# Side-chain substitutions in a helical minibinder against a cyclic nucleotide-binding domain

## Sequences and binding site

The target is a cyclic nucleotide-binding domain-containing protein from Nitrospinota, and the sequence used may be one domain of it. The binder is a 66-residue helical minibinder.

Target sequence: MSNAGPLCIGASVGSPFNMGISFMTPDEVLWLKPLLKQTRVFSVLTDSELEDFLNEMGIYDFKAGEVIIKQGEEADLFFVVYKGEVKVTVKRMFFKTVEMSHLKPGEIFGEMALLTYHNRTATLCAVKDTTCFVLFKSSFQYLVEKNPLFKNHVKAVVREREEELKKI

Starting binder sequence: MPRKLKLSEVLRAFEELKAQGGTMEDFEEFAAFLRRSSELSRPQVEITIFFLRQMLKRHVRRRDAQ

Here is the predicted structure of the unmutated complex.
């Protein structure tokens, strides 16, 4: 692990270009489904509706030290950690880089990024070889538009999140 | 000097590819361009390409079925 200095290796390892993303296997779907049912966004979906989202998801292998998302980038990705570990860091105007947390298997990043039009507020870096399930915002939106009741639920979740932020 | 593309610009370029009747071969050229020219991290660019490819496949299938 080379995360002792700057939070994430700034220079990409010169790995051969590869297409390291694929669709989920049935066993991976079975693992992920109950976790998504526990989230605010996906909890109201029937099994059949949730399977539509699972079929749109991919699985990606990140190498140790690889930057997954850099703070300030536009990014339309939702992640669930399957294996490995992700470090979450934030650089603030008054502060140097601050390590906020680690994400472990079963933990989620970017649920609200599917719903809002914001740049990423944190940098995510793989601490070791890490596998994540991923969902693209446009794929999420496509399925939301096909389900008016879910669309209304999504709007309510956004509203509740915004109310929570006002209580700071 | 070529400017690096951010995600919103990538998505607009993709929508233009679709609107112009782009083929899957056209998409692979577009993907190669994105790998060289986007601001996205390597994982994010590959993930984006994966999802955009699936969206174009769906779009082309619908276009050909009509």
């Amino acid at each position: 692990m080379s995360n002792a200095g700057p939070l994430c290796i700034g220079a990409s390892v010169g790995s051969p270009f590869n297409m390291g993303i694929s669709f989920m296997t049935p066993d991976e779907v079975l693992w992920l489904k109950p976790l998504l049912k526990q989230t605010r966004v996906f909890s109201v979906l029937t099994d059949s509706e949730l399977e539509d989202f699972l079929n749109e998801m991919g699985i990606y292998d990140f190498k140790a030290g690889e930057v997954i998302i850099k703070q300030g980038e536009e990014a339309d990705l939702f992640f669930v950690v399957y294996k490995g570990e992700v470090k979450v860091t934030v650089k603030r105007m008054f502060f140097k880089t601050v390590e906020m947390s680690h994400l472990k298997p079963g933990e989620i990043f970017g649920e609200m990024a599917l719903l809002t039009y914001h740049n990423r507020t944190a940098t995510l870096c793989a601490v070791k070889d890490t596998t994540c399930f991923v969902l693209f915002k446009s794929s999420f939106q496509y399925l939301v538009e096909k389900n008016p009741l879910f669309k209304n639920h999504v709007k309510a979740v956004v509203r509740e999140r915004e109310e929570e932020l006002k209580k700071i | 000097m070529p400017r690096k593309l951010k995600l919103s610009e990538v998505l607009r370029a993709f929508e233009e590819l679709k609107a112009q009747g782009g083929t899957m071969e056209d998409f692979e050229e577009f993907a190669a361009f994105l790998r060289r020219s986007s601001e996205l991290s390597r994982p994010q660019v590959e993930i984006t390409i994966f999802f955009l490819r699936q969206m174009l496949k769906r779009h082309v299938r619908r276009r050909d079925a009509q």

Every structure and outcome below is a computer model's reading of the interface, not a laboratory measurement. Whether any of these designs really binds is unknown.

The binder meets a patch of the target with a greasy center and a charged rim. Target Tyr60, Phe62, Leu77, Val134, Leu135 and Phe136 lie on strands, and a loop adds Ile21, Ser22 and Phe23. Acidic target residues, including Glu56, Glu66, Glu74 and Asp76, sit around them. Binder helix 3 covers most of the patch, while helix 1 and the loop before helix 3 reach its edge near Glu74 and Ile68.

Each design is compared with the parent, meaning the best design so far. The starting binder is the first parent.

## Ser41 to Ile

Ser41 lies in the loop before helix 3, where its side chain hydrogen-bonds to the backbone of target Ile68. The substitution replaces a small polar side chain with a larger greasy one.

This design scores below the parent, which stays in place. The model gives no dependable placement for Ile41. A likely reason is that isoleucine's side chain cannot form the hydrogen bond that serine makes.

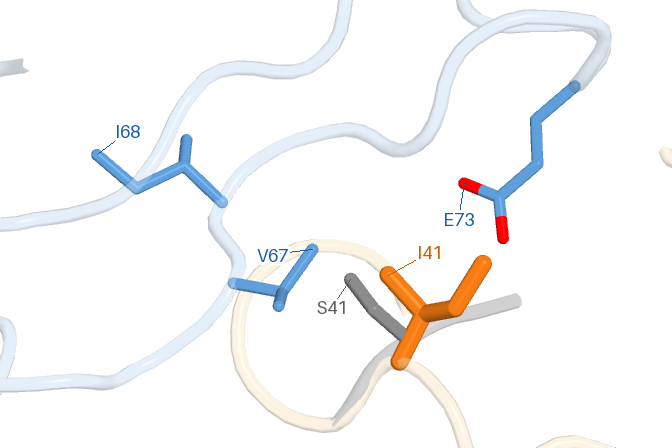
Ser41 to Ile, with the old side chain gray, the new one orange and target Val67, Ile68 and Glu73 blue, the variant laid onto the parent's pose. Throughout, dashed lines are the polar contacts of just the one model drawn; the text goes by what most predictions agree on, which may be fewer bonds.

## Phe50 to Leu

Phe50, on helix 3, packs against target Ile21, Ser22, Phe23 and Gly58. Leucine is still greasy but smaller, and it has no aromatic ring.

Predicted affinity is far lower, and the parent is retained. No reliable contacts can be read for Leu50. The loss probably reflects the missing bulk and aromatic surface beside Phe23 and its neighbors.

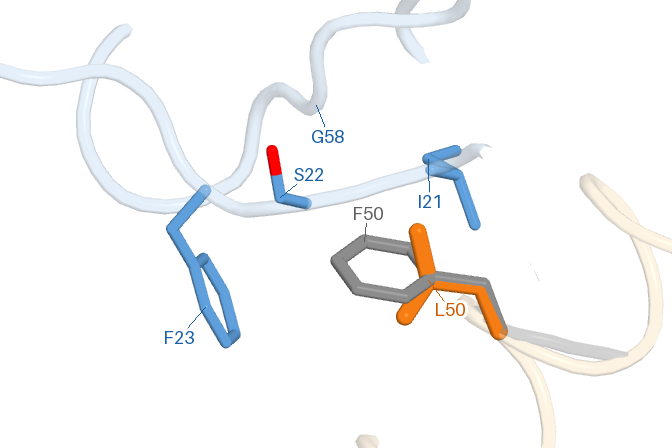
Phe50 to Leu near target Ile21, Ser22, Phe23 and Gly58, the variant laid onto the parent's pose.

## Phe51 to Val

The next residue on helix 3, Phe51, packs on target Met57, Val134, Leu135 and Phe136. Valine keeps the greasy character in a much smaller side chain.

By the model, this design is much less likely to bind, so Phe51 remains. The interface is no longer predicted with confidence. Valine is probably too small to fill the space that phenylalanine occupies.

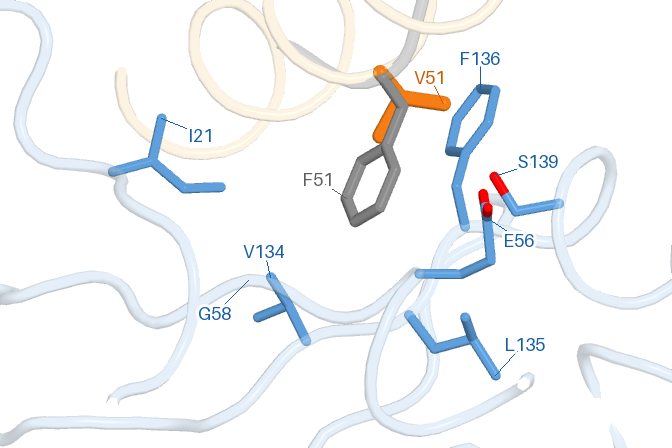
Phe51 to Val near target Val134, Leu135 and Phe136, the variant laid onto the parent's pose.

## Phe50 to Asp

This substitution returns to Phe50 and its contacts with target Ile21, Ser22, Phe23 and Gly58. Aspartate is small and negatively charged.

Predicted binding is far weaker, and the parent does not change. Asp50 has no trustworthy position in the model. Placing a charge against a largely greasy surface is the likely problem.

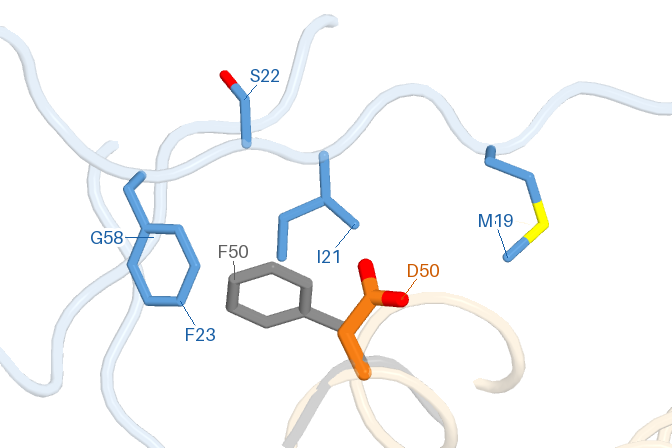
Phe50 to Asp near target Ile21, Ser22, Phe23 and Gly58, the variant laid onto the parent's pose.

## Phe51 to Asn with Met55 to Thr

Two helix 3 residues change together. Phe51 packs on target Met57, Val134, Leu135 and Phe136, and Met55 packs on Phe136 and Ser138. Both replacements are smaller and more polar.

The double substitution is expected to be a far weaker binder, and neither change is kept. The model settles on no clear interface. Lost greasy contact around Phe136 is a plausible cause, but the two effects cannot be separated.

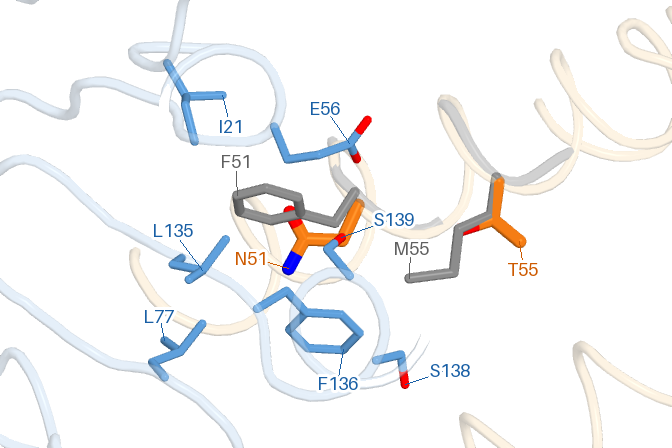
Phe51 to Asn and Met55 to Thr near target Leu135, Phe136 and Ser138, the variant laid onto the parent's pose.

## Arg42 to Phe with Phe51 to Leu

Arg42, at the start of helix 3, makes only marginal contact with target Tyr60. Phe51 has the broad greasy contacts already described. The pair adds an aromatic ring at 42 and removes one at 51.

This design scores far below the parent, which carries on unchanged. Neither new side chain is placed confidently. The smaller residue at 51 may contribute, though the pairing leaves each share unknown.

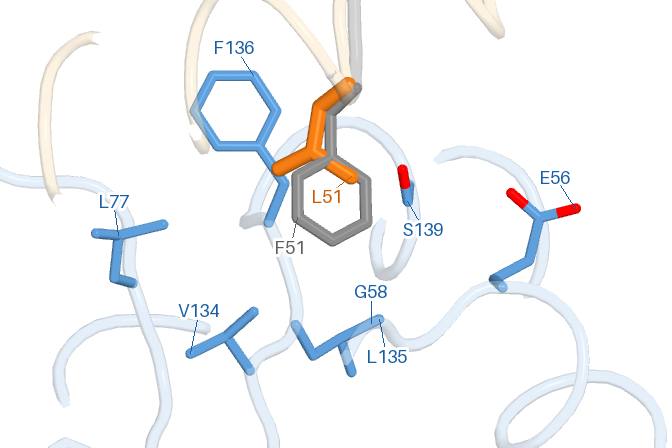
Phe51 to Leu near target Leu77, Val134, Leu135 and Phe136, the variant laid onto the parent's pose.

## Met55 to Glu

Here Met55 changes alone. Its flexible, greasy side chain packs on target Phe136 and Ser138, and glutamate brings a negative charge.

Predicted affinity falls by a large margin, so methionine stays. The model offers no firm contacts for Glu55. A charge beside the ring of Phe136 is likely to be poorly accommodated.

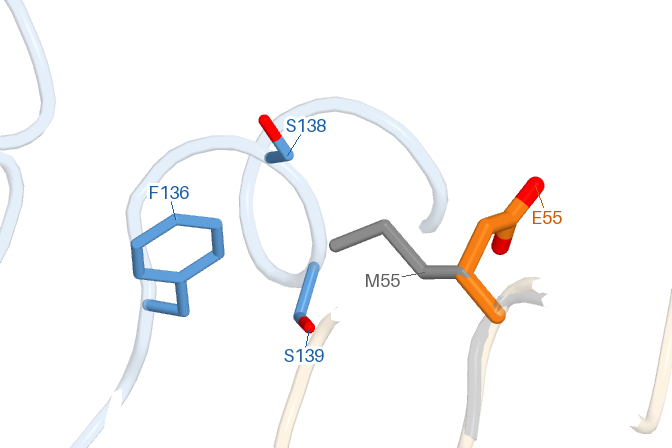
Met55 to Glu near target Phe136, Ser138 and Ser139, the variant laid onto the parent's pose.

## Leu7 to Met with Ile47 to Thr

Leu7, on helix 1, packs on target Glu74, Ala75 and Asp76, and its backbone hydrogen-bonds to Glu74. Ile47, on helix 3, packs on target Ile21, Tyr60, Leu77 and Val134. Methionine preserves greasiness at 7, while threonine adds polarity at 47.

The pair is predicted to bind far more weakly, and the parent stands. No confident interface remains. Threonine's polarity in a greasy pocket is one possible cause, but the substitutions were not separated.

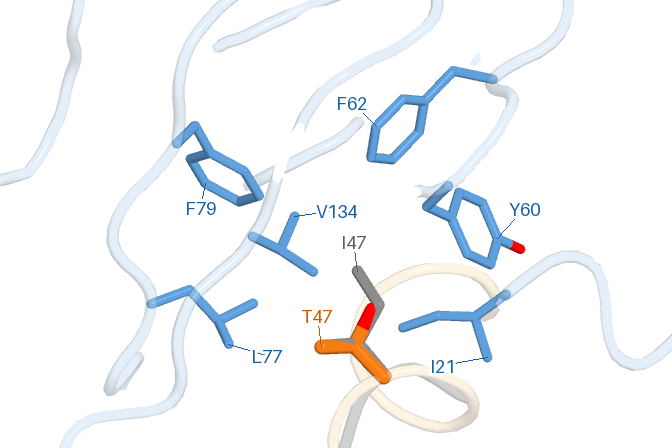
Ile47 to Thr near target Ile21, Tyr60, Leu77 and Val134, the variant laid onto the parent's pose.

## Glu46 to Arg

Glu46 is on helix 3, with target Met19 as its one listed contact. Arginine reverses the charge and lengthens the side chain.

This design is expected to be a weaker binder, and Glu46 is retained. The model does not place Arg46 securely. The single contact with Met19 does not explain the result.

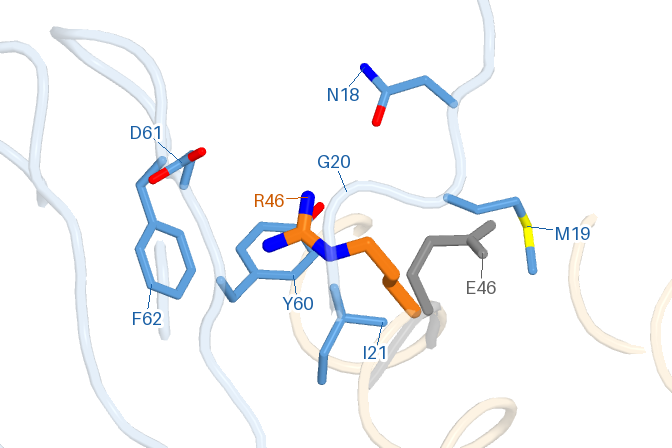
Glu46 to Arg near target Met19, Ile21, Tyr60 and Asp61, the variant laid onto the parent's pose.

## Gln44 to Ile

Near the start of helix 3, the side chain of Gln44 hydrogen-bonds to the backbone of target Glu74 and packs on Ala75. Isoleucine gives up that hydrogen bond for a greasy, branched side chain.

This design scores above the parent and replaces it. Ile44 packs on target Ile69 and Leu77, and binder Leu52 now packs on target Phe136. The gain in greasy contact probably outweighs the lost hydrogen bond.

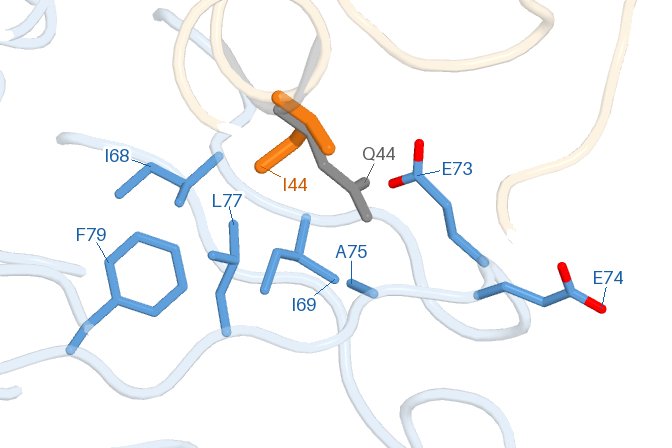
Gln44 to Ile near target Ile69, Glu74, Ala75 and Leu77.

## Leu7 to Asn with Arg58 to Leu

With Ile44 in the parent, two distant positions change. Leu7 contacts target Glu74, Ala75 and Asp76 from helix 1. Arg58, farther along helix 3, forms a salt bridge with target Glu56 and packs on Tyr142.

Predicted binding is far weaker, and both original residues stay. The model gives no confident contacts for either replacement. Leucine cannot form a salt bridge with Glu56, which may matter, but the effect of Asn7 is not isolated.

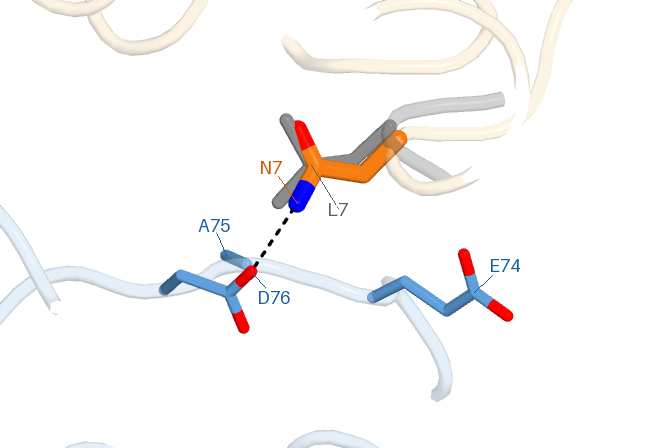
Leu7 to Asn near target Glu74, Ala75 and Asp76.

## Leu52 to Ser

Leu52, on helix 3, packs on target Phe136 in the current parent. Serine is smaller and polar.

By the model, this design is far less likely to bind, and Leu52 remains. Ser52 has no reliable contacts. The simplest inference is that serine supplies too little greasy surface beside Phe136.

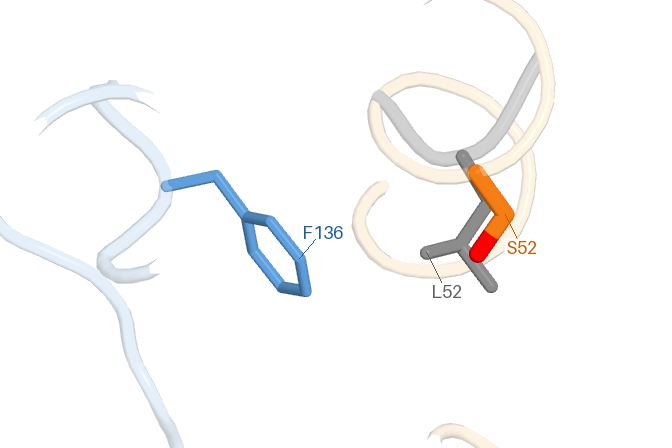
Leu52 to Ser near target Phe136, the variant laid onto the parent's pose.

## Phe50 to Trp

In the current parent, Phe50 packs on target Ile21, Ser22 and Phe23. Tryptophan keeps an aromatic side chain and makes it larger.

Predicted affinity is higher, and Trp50 joins Ile44 in the new parent. Trp50 keeps those three contacts and also packs on target Met57 and Gly58, while binder Phe51 gains contact with Leu77. The larger aromatic surface probably suits this part of the site.

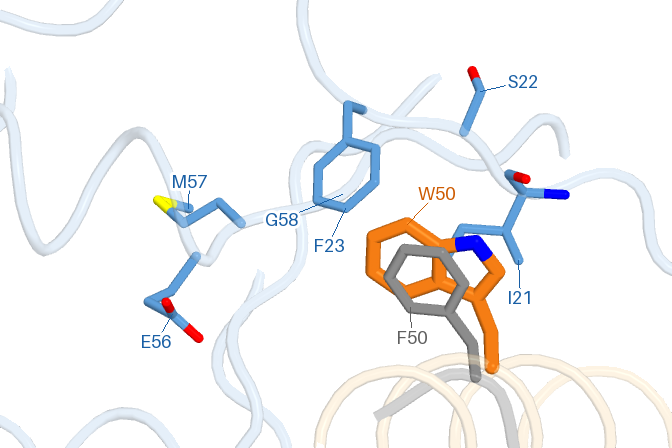
Phe50 to Trp near target Ile21, Ser22, Phe23, Met57 and Gly58.

## Leu52 to Gln

Leu52 again starts from its contact with target Phe136. Glutamine is closer to leucine in size than serine is, but it is polar.

The design scores far below the parent, so leucine is kept. No dependable pose emerges. Because this longer side chain also fails in the model, polarity next to Phe136 is a likely part of the problem.

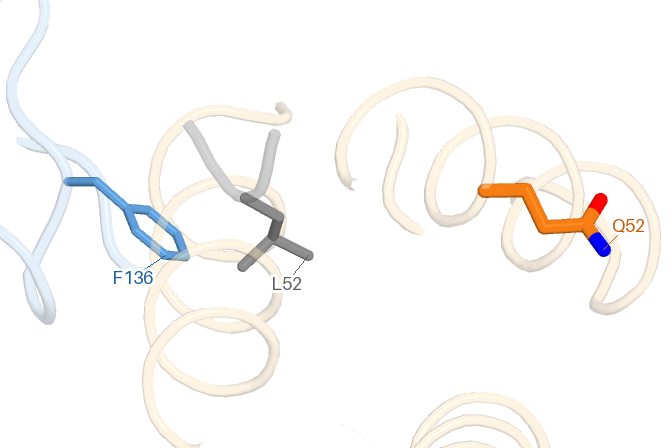
Leu52 to Gln near target Phe136, the variant laid onto the parent's pose.

## Arg35 to Phe with Pro43 to Arg

Arg35, on helix 2, has no steady contact with the target. Pro43, at the start of helix 3, packs on target Tyr60, Phe62 and Glu66. The pair puts an aromatic ring at 35 and a long, positively charged side chain at 43.

This is expected to be a far weaker binder, and the parent is unchanged. Neither replacement has a confident contact. Arginine's charge may fit poorly against Tyr60 and Phe62, but Phe35 could also contribute.

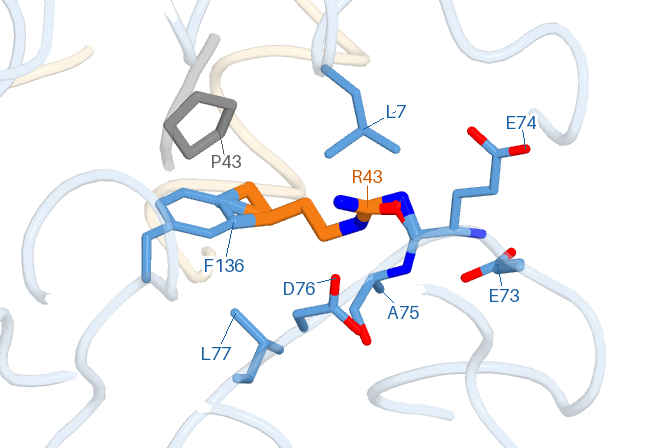
Pro43 to Arg, with target Glu73, Glu74, Asp76 and Phe136 among the residues drawn.

## Val10 to Gln with Thr48 to Ile

Val10, on helix 1, has no steady target contact, whereas Thr48, on helix 3, packs on target Phe136. Glutamine is more polar than valine, and isoleucine is greasier than threonine.

Predicted binding is stronger, and both substitutions enter the new parent. Gln10 still has no steady contact, and Ile48 still packs on Phe136. Elsewhere, Leu40 gains target Glu73 and Ile44 gains Ile68 and Phe79, while Pro43 loses Glu66 and Ile47 loses Val134. Greasier packing at 48 may help, but the credit cannot be divided.

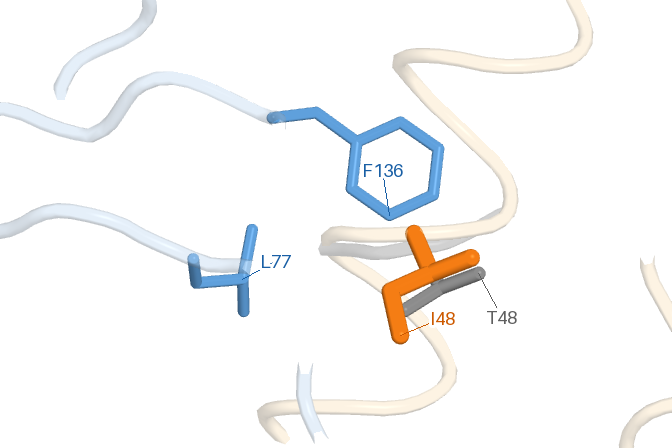
Thr48 to Ile near target Leu77 and Phe136.

## Met55 to Arg

Met55 now packs on target Ser138. Arginine is longer and carries a positive charge.

Predicted affinity is far lower, and methionine stays. Here the model does show contacts: Arg55 hydrogen-bonds to Ser138, and Ile47 regains Val134. These gains do not explain the drop, although the cost of placing a charge in this mostly greasy region could contribute.

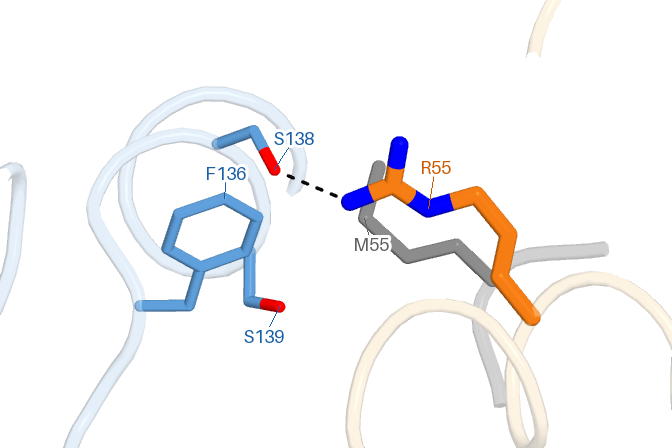
Met55 to Arg near target Phe136, Ser138 and Ser139.

## Ile47 to Leu

Ile47, near the middle of the helix 3 contact surface, packs on target Ile21, Tyr60, Phe62 and Leu77. Leucine has the same number of carbon atoms but branches at a different point.

Predicted binding is far weaker, leaving Ile47 in the parent. Leu47 cannot be placed with confidence. Since both residues are similarly greasy, side-chain shape is the likelier issue.

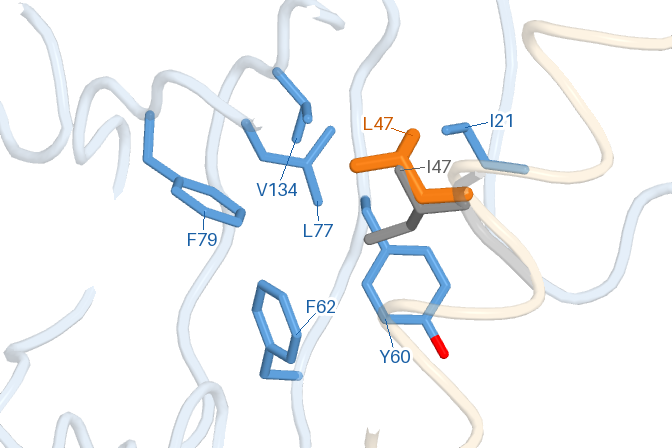
Ile47 to Leu near target Ile21, Tyr60, Phe62 and Leu77, the variant laid onto the parent's pose.

## Ser8 to Lys

Ser8, on helix 1, hydrogen-bonds to target Glu74 through its backbone. Lysine adds length and a positive charge near this acidic residue.

The design scores level with the parent, which is kept. Lys8 makes only slight contact with target Glu74 and Tyr117, and the backbone hydrogen bond is no longer listed. Attraction between opposite charges may offset that loss.

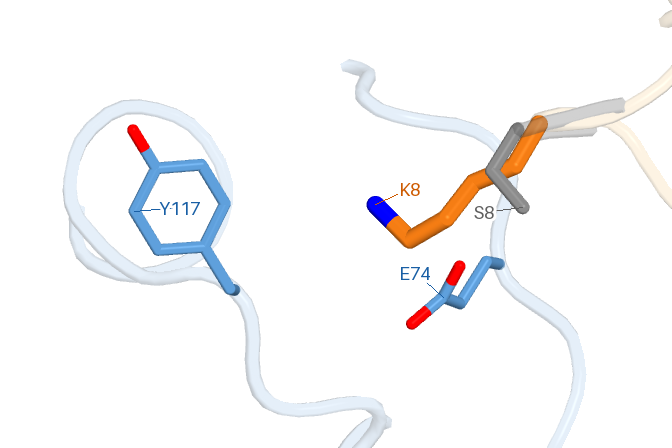
Ser8 to Lys near target Glu74 and Tyr117.

## The best design

The best design is the parent that carries Gln10, Ile44, Ile48 and Trp50. It scores far above the starting binder, and its interface is predicted with confidence.

Final binder sequence: MPRKLKLSEQLRAFEELKAQGGTMEDFEEFAAFLRRSSELSRPIVEIIIWFLRQMLKRHVRRRDAQ

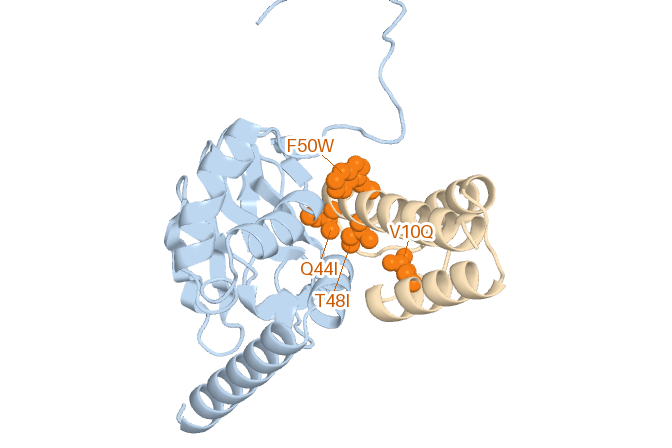
The whole final complex, with the target pale blue, the binder pale orange and the side chains that differ from the start shown as orange spheres.

## What this target wants from a binder

The predictions favor a greasy, closely fitted helix 3. Position 50 wants a large aromatic side chain: tryptophan is favored over phenylalanine, while leucine and aspartate fare badly. Position 51 favors phenylalanine. Valine alone is much worse there, and the designs with leucine or asparagine also fail, though each carries a second substitution.

Position 47 favors isoleucine, and even leucine is a poor substitute. Position 52 favors leucine over serine or glutamine beside target Phe136. Position 55 favors methionine, with either charge strongly disfavored. Isoleucine is favored over glutamine at 44, and isoleucine at 48 is promising but was tested only alongside Gln10.

Polar groups appear useful at particular places on the rim. Ser41 is favored for its hydrogen bond to the backbone of target Ile68. Arg58 is worth keeping for its salt bridge with Glu56, although its value was not isolated, and the same doubt applies to Leu7 and Pro43. Glu46 is favored over arginine for reasons the contacts do not show, while position 8 appears to tolerate either serine or lysine.

The main things to avoid, by these predictions, are charged or polar side chains in the greasy center and smaller replacements for its aromatic residues.